# Fitting a nanobody to an HxlR-type helix-turn-helix protein

A phenylalanine on one of the target's helices sits in the middle of this site, within reach of all three binding loops of the starting nanobody. The target is an HTH hxlR-type domain-containing protein from Bacteroidota, and the sequence may cover just one domain. All structures and binding effects described here come from computation, and none is a laboratory measurement.

Target sequence: METSIQKVTSKGINLKDALPNASDYTECTKHLLPLMDTMDLLSGRWKFVILLALWFGGRMRFKEIQRNIPKITGKVLSKELKDLEEHGILTRTVYDTSPVSVVYELTTYGKTLDKVILALREWGVNHRKKVLSK

Starting nanobody: QVQLQESGGGLVQAGGSLRLSCAASGTPIIFFDMGWYRQAPGKERELVAGITPKRETNYADSVKSRFTISRDNAKNTVYLQMNSLKPEDTAVYYCAAEAFFDPEELYWGQGTQVTVSS

Numbering runs sequentially along each chain, not by an antibody scheme. The central phenylalanine is target F56. Each candidate is made from, and compared with, the current lead, which at first is the starting nanobody.

## The rim of the site

The first candidate combines P28T, N58K and E104G. Binder P28, in CDR1, rests on target N68 and P70; N58, in CDR2, has no steady contact; and E104, in CDR3, lies against target K129. Predicted binding is about unchanged, so the edits are not kept. T28 only grazes target R67 and N68, K58 and G104 make no lasting contact, and binder F101 picks up target I117. The original rim contacts may contribute little, or small gains and losses may cancel.

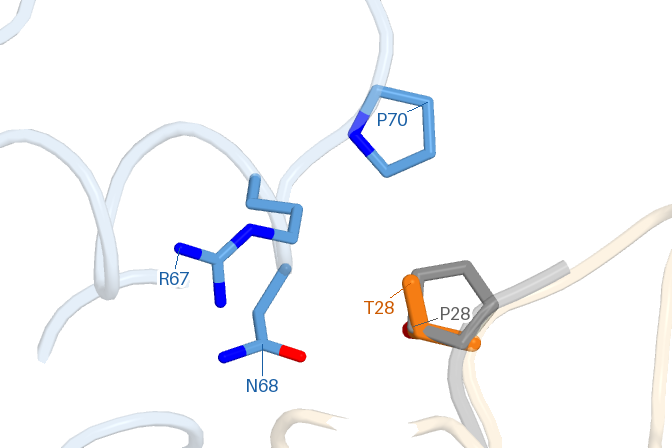
P28T near target R67, N68 and P70, with the old side chain gray, the new one orange and target residues blue. The close-ups each come from a single predicted structure, whose polar contacts are dashed; only those that persist from model to model count as bonds in the text.

## CDR3 and CDR1 around target F56

Next comes F100W alone. Binder F100, in CDR3, lies against target F56, L118 and R121, and its backbone hydrogen-bonds to R121. The edit is predicted to strengthen binding and becomes part of the current lead. W100 keeps those contacts and also reaches target W55 and I117. The larger indole ring probably covers nonpolar surface that a phenyl ring leaves open.

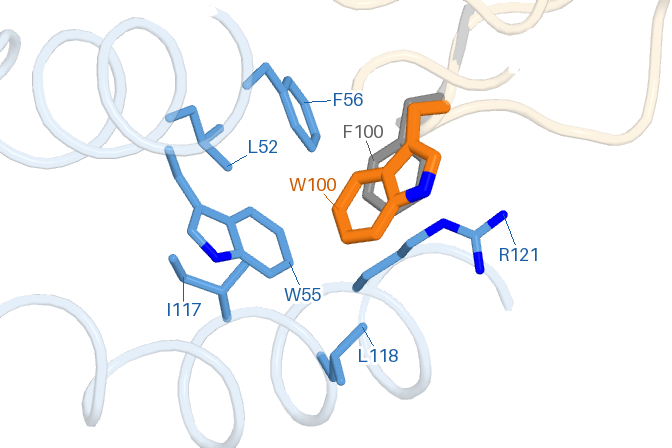
F100W among target L52, W55, F56, I117, L118 and R121.

I30L and D102E arrive together. In the current lead, binder I30, in CDR1, touches target A53 and N68, while D102, in CDR3, only brushes target R128. The predicted effect is positive, and both edits carry forward. L30 adds target F56 to its partners, E102 has no steady contact, and binder F31 loses target V49. Leucine branches farther from the backbone than isoleucine and may fit the F56 ring better, but neither edit is tested alone.

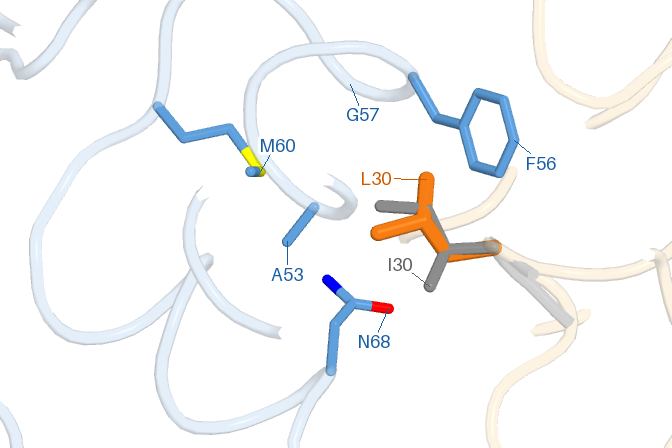
I30L beside target A53, F56, G57, M60 and N68.

The following candidate carries L30M, F31R and F101M. Binder L30 sits on target A53, F56 and N68; its CDR1 neighbor F31 on L52, A53 and F56; and F101, in CDR3, on L52 and R121. By the model, this candidate is far less likely to bind, and it is dropped. No reliable bound arrangement emerges, so its contacts cannot be read. Placing a charged arginine on a hydrophobic patch is a plausible cost, though the methionines may matter too.

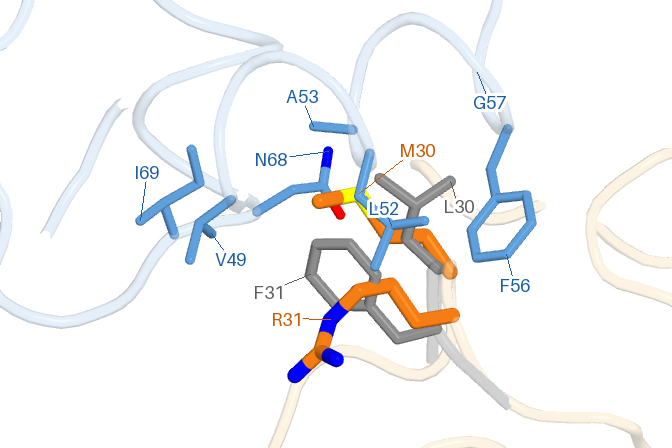
F31R and L30M laid onto the earlier design's pose, near target L52, A53, F56 and N68.

## CDR2 and the neighboring aromatics

P53E changes a single CDR2 residue, a proline whose ring lies on target F56. The edit is predicted to destabilize the complex severely and is discarded. The model cannot place this nanobody with confidence. A carboxylate is likely a poor partner for an aromatic face, and losing proline's rigidity may also loosen the loop.

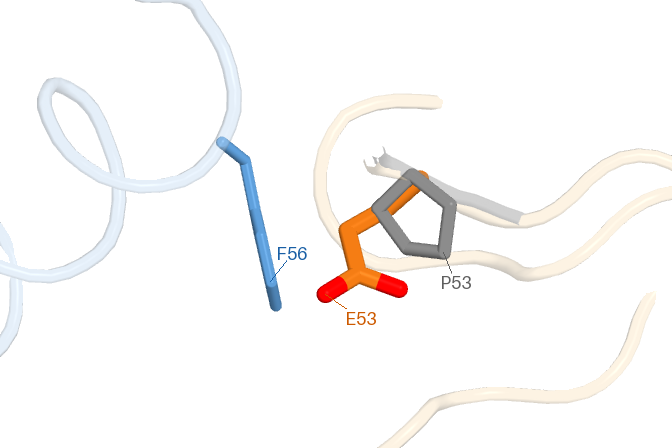
P53E laid onto the earlier design's pose, next to target F56.

Another candidate joins F31L, P53A and W100F. Binder F31 covers target L52, A53 and F56, P53 touches F56, and W100 now spans L52, W55, F56, I117, L118 and R121. The predicted effect is strongly negative, and the current lead stands. L31 loses target A53, and F100 loses L52, W55 and I117, while A53 of the binder still meets target F56. All three side chains shrink, which probably leaves the hydrophobic center underfilled.

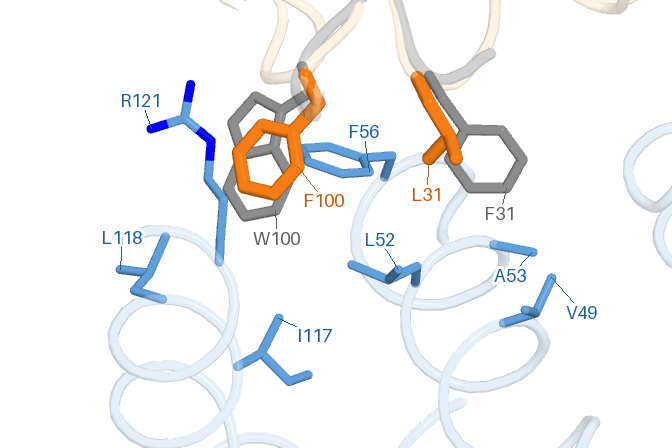
W100F and F31L near target L52, A53, F56, I117, L118 and R121.

F31L returns, this time with F101L and E104N. Binder F31 again starts on target L52, A53 and F56, F101 lies on L52 and R121, and E104 just skims K129. This set is predicted to weaken binding and is left behind. L31 gives up target A53, L101 gives up R121, and N104 remains marginal, although binder L30 gains target G57. Replacing both rings with leucines may cover too little surface, but the edits cannot be separated.

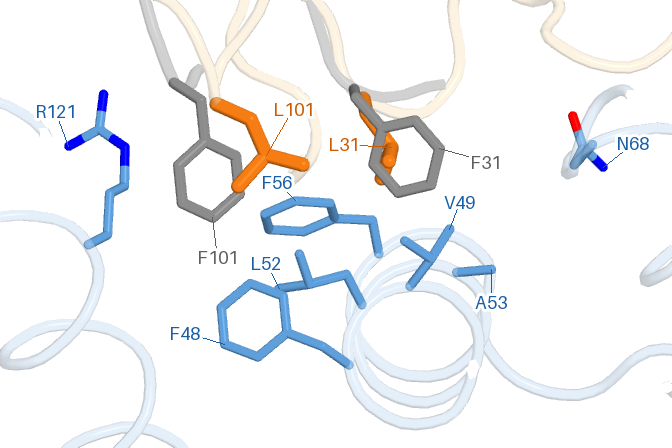
F31L and F101L near target V49, L52, A53, F56 and R121.

## CDR1 toward target R67 and N68

P28R, F31W and F101L make up the next candidate. Binder P28 rests on target N68 and P70, F31 on L52, A53 and F56, and F101 on L52 and R121. Together the edits are predicted to stabilize the complex, and all three enter the current lead.

W31 retains the phenylalanine's partners, adds target V49 and N68, and hydrogen-bonds to the N68 backbone, something a phenyl side chain cannot do. R28 lies along target R67 and N68 and hydrogen-bonds to N68, despite the nearby positive charge of R67. L101 touches only target R121. Since F101L also appears in the preceding, less favorable candidate, the CDR1 edits are the likelier source of the gain, though this remains an inference.

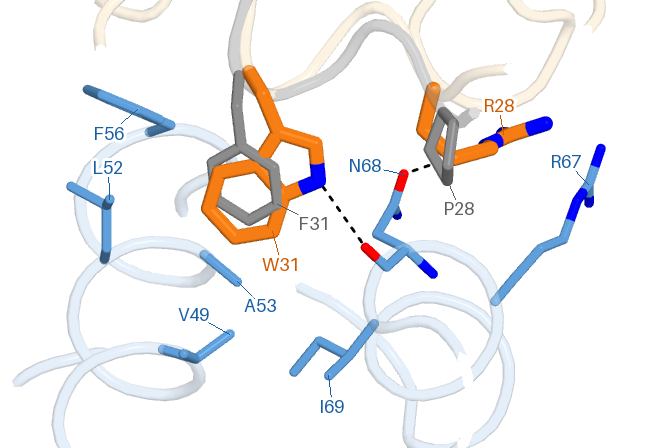
F31W and P28R beside target V49, L52, A53, F56, R67 and N68.

R28G then removes the binder side chain that lies along target R67 and hydrogen-bonds to N68. Predicted binding weakens sharply, so R28 stays. G28 makes no steady contact with the target. The arginine's packing and hydrogen bond appear to outweigh any charge repulsion, and glycine may also make CDR1 too flexible.

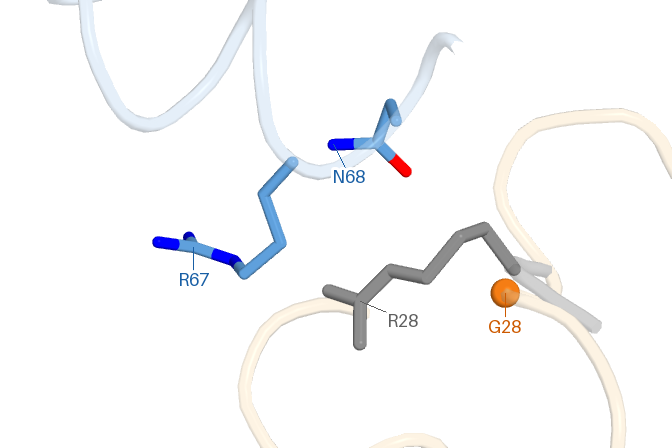
R28G next to target R67 and N68.

## Contacts across the three loops

One candidate brings together P53L, K54S and L101V. In CDR2, binder P53 touches target F56 and K54 lies across W55 and F56; in CDR3, L101 meets target R121. The model makes this nanobody much less likely to bind, and it is set aside. L53 still reaches target F56, but S54 hardly does, and V101 only brushes V125. Binder L30 gains target M60, while W31 stops packing against N68 and W100 against W55. Serine probably cannot replace lysine's long carbon chain on the aromatic rings, though any of the edits could disturb the fit.

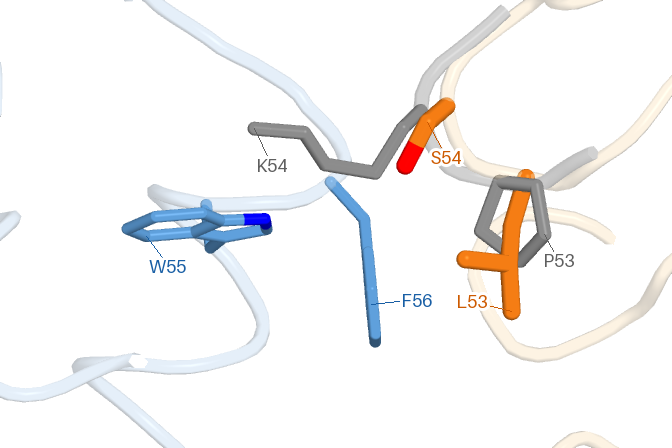
K54S and P53L beside target W55 and F56.

R28P is paired with P103D. Binder R28 engages target R67 and N68, and P103, in CDR3, sits on target V125. The pair has a large negative predicted effect and is not adopted. P28 touches target N68 without the hydrogen bond, and D103 only skims R121, V125 and K129. Binder W31 loses its packing on target N68, and W100 loses W55 and I117. Changes at opposite edges seem to unsettle the center.

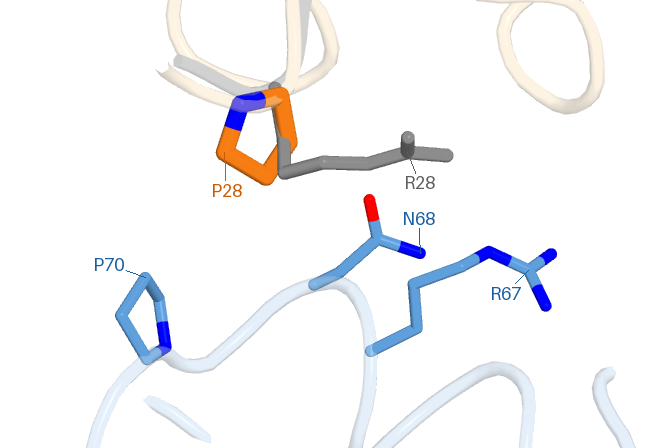
R28P near target R67, N68 and P70.

L30K, W31G and P53M alter three binder residues that share target F56. L30 also meets target A53 and N68, and W31 stretches from V49 to N68. The candidate is predicted to bind far more weakly and goes no further. Its placement on the target is uncertain. Removing the indole and adding a charge beside it would be expected to undo much of the hydrophobic packing, and the methionine's share is unknown.

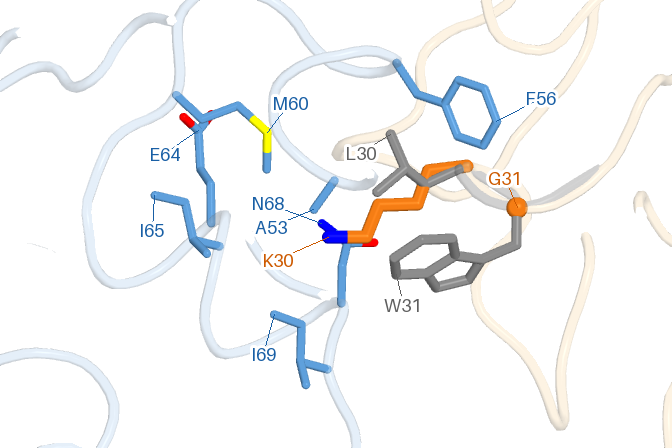
W31G and L30K laid onto the earlier design's pose, near target A53, F56, M60 and N68.

L30H, W31I and K54V follow. Binder L30 and W31 both contact target A53, F56 and N68, and K54 covers W55 and F56. Here the model predicts a greatly destabilized complex, and the current lead is retained. There is no trustworthy pose to inspect. Isoleucine lacks tryptophan's reach and hydrogen-bond donor, histidine is more polar than leucine, and valine is shorter than lysine, so each could contribute.

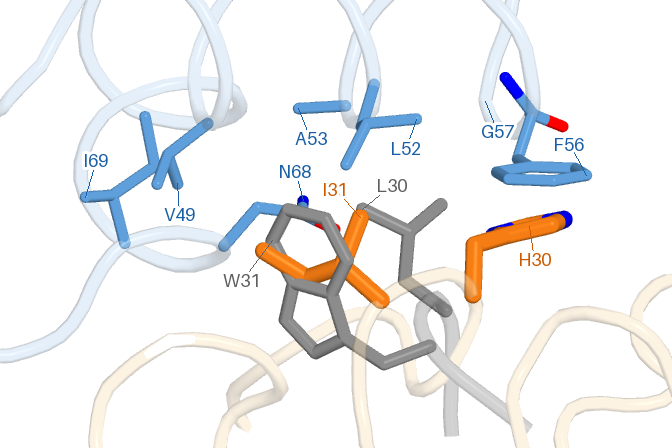
W31I and L30H near target V49, L52, A53, F56 and N68.

## The edges at target V125 and N68

P103S, on its own, replaces the binder proline that rests on target V125. It is predicted to weaken binding greatly, and P103 is kept. S103 barely reaches target R121 and V125. Binder K54 gains a hydrogen bond to the backbone of target W55, but packing is lost between W31 and target N68, W100 and target I117, and L101 and target R121. As with P103D, the changes spread, suggesting that proline holds CDR3 in shape as well as touching the valine.

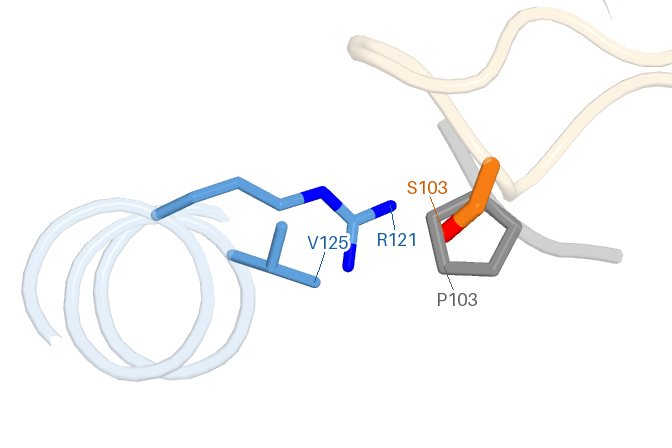
P103S beside target R121 and V125.

R28T comes with L101F. Binder R28 contacts target R67 and N68, and L101 contacts target R121. The predicted effect is negative, and neither edit is kept. T28 still touches and hydrogen-bonds to target N68 but no longer reaches R67. F101 regains target L52, while W31 loses its packing on N68. A hydrogen bond from position 28 may not suffice without arginine's length, although the bulkier F101 could also be responsible.

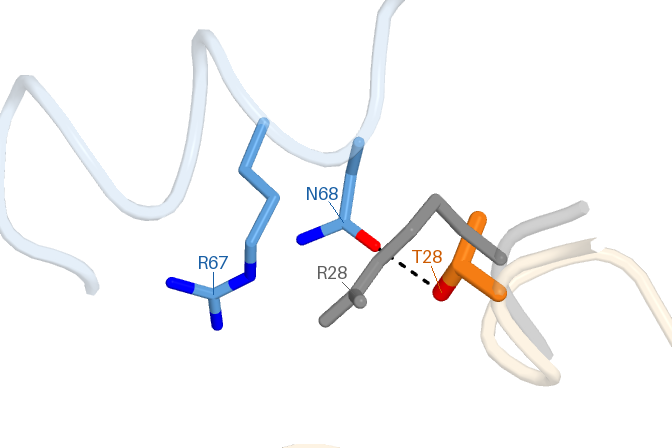
R28T next to target R67 and N68.

## What this target wants

The best design overall carries P28R, I30L, F31W, F100W, F101L and D102E. It is predicted to bind far more strongly than the starting nanobody, with a confidently modelled interface that also includes a hydrogen bond from the backbone of framework residue A74 to target R67.

Final nanobody: QVQLQESGGGLVQAGGSLRLSCAASGTRILWFDMGWYRQAPGKERELVAGITPKRETNYADSVKSRFTISRDNAKNTVYLQMNSLKPEDTAVYYCAAEAWLEPEELYWGQGTQVTVSS

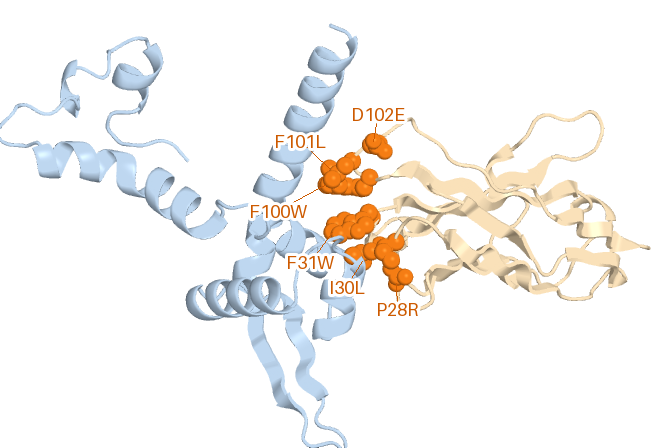
The final complex, with the target pale blue, the binder pale orange and side chains that differ from the start shown as orange spheres.

The predictions favor surrounding target F56 with large nonpolar surfaces. Binder W100 covers the side toward target W55, I117 and L118, while W31 covers V49, L52 and A53 and hydrogen-bonds to the N68 backbone. Leucine at binder position 30 and the long chain of K54 complete this enclosure. The support for W100 comes from a single edit, whereas that for L30, W31 and K54 comes from combinations.

At the edges, the predictions favor a long, hydrogen-bonding arginine at binder position 28 and prolines at 53 and 103. Leucine at 101 is accommodated, and positions 58, 102 and 104 show little lasting contact. The changes to avoid, by the model, are shrinking the aromatics at 31 and 100, putting charge at 30, 31 or 53, stripping position 28 to glycine, and exchanging P103 for a small polar residue.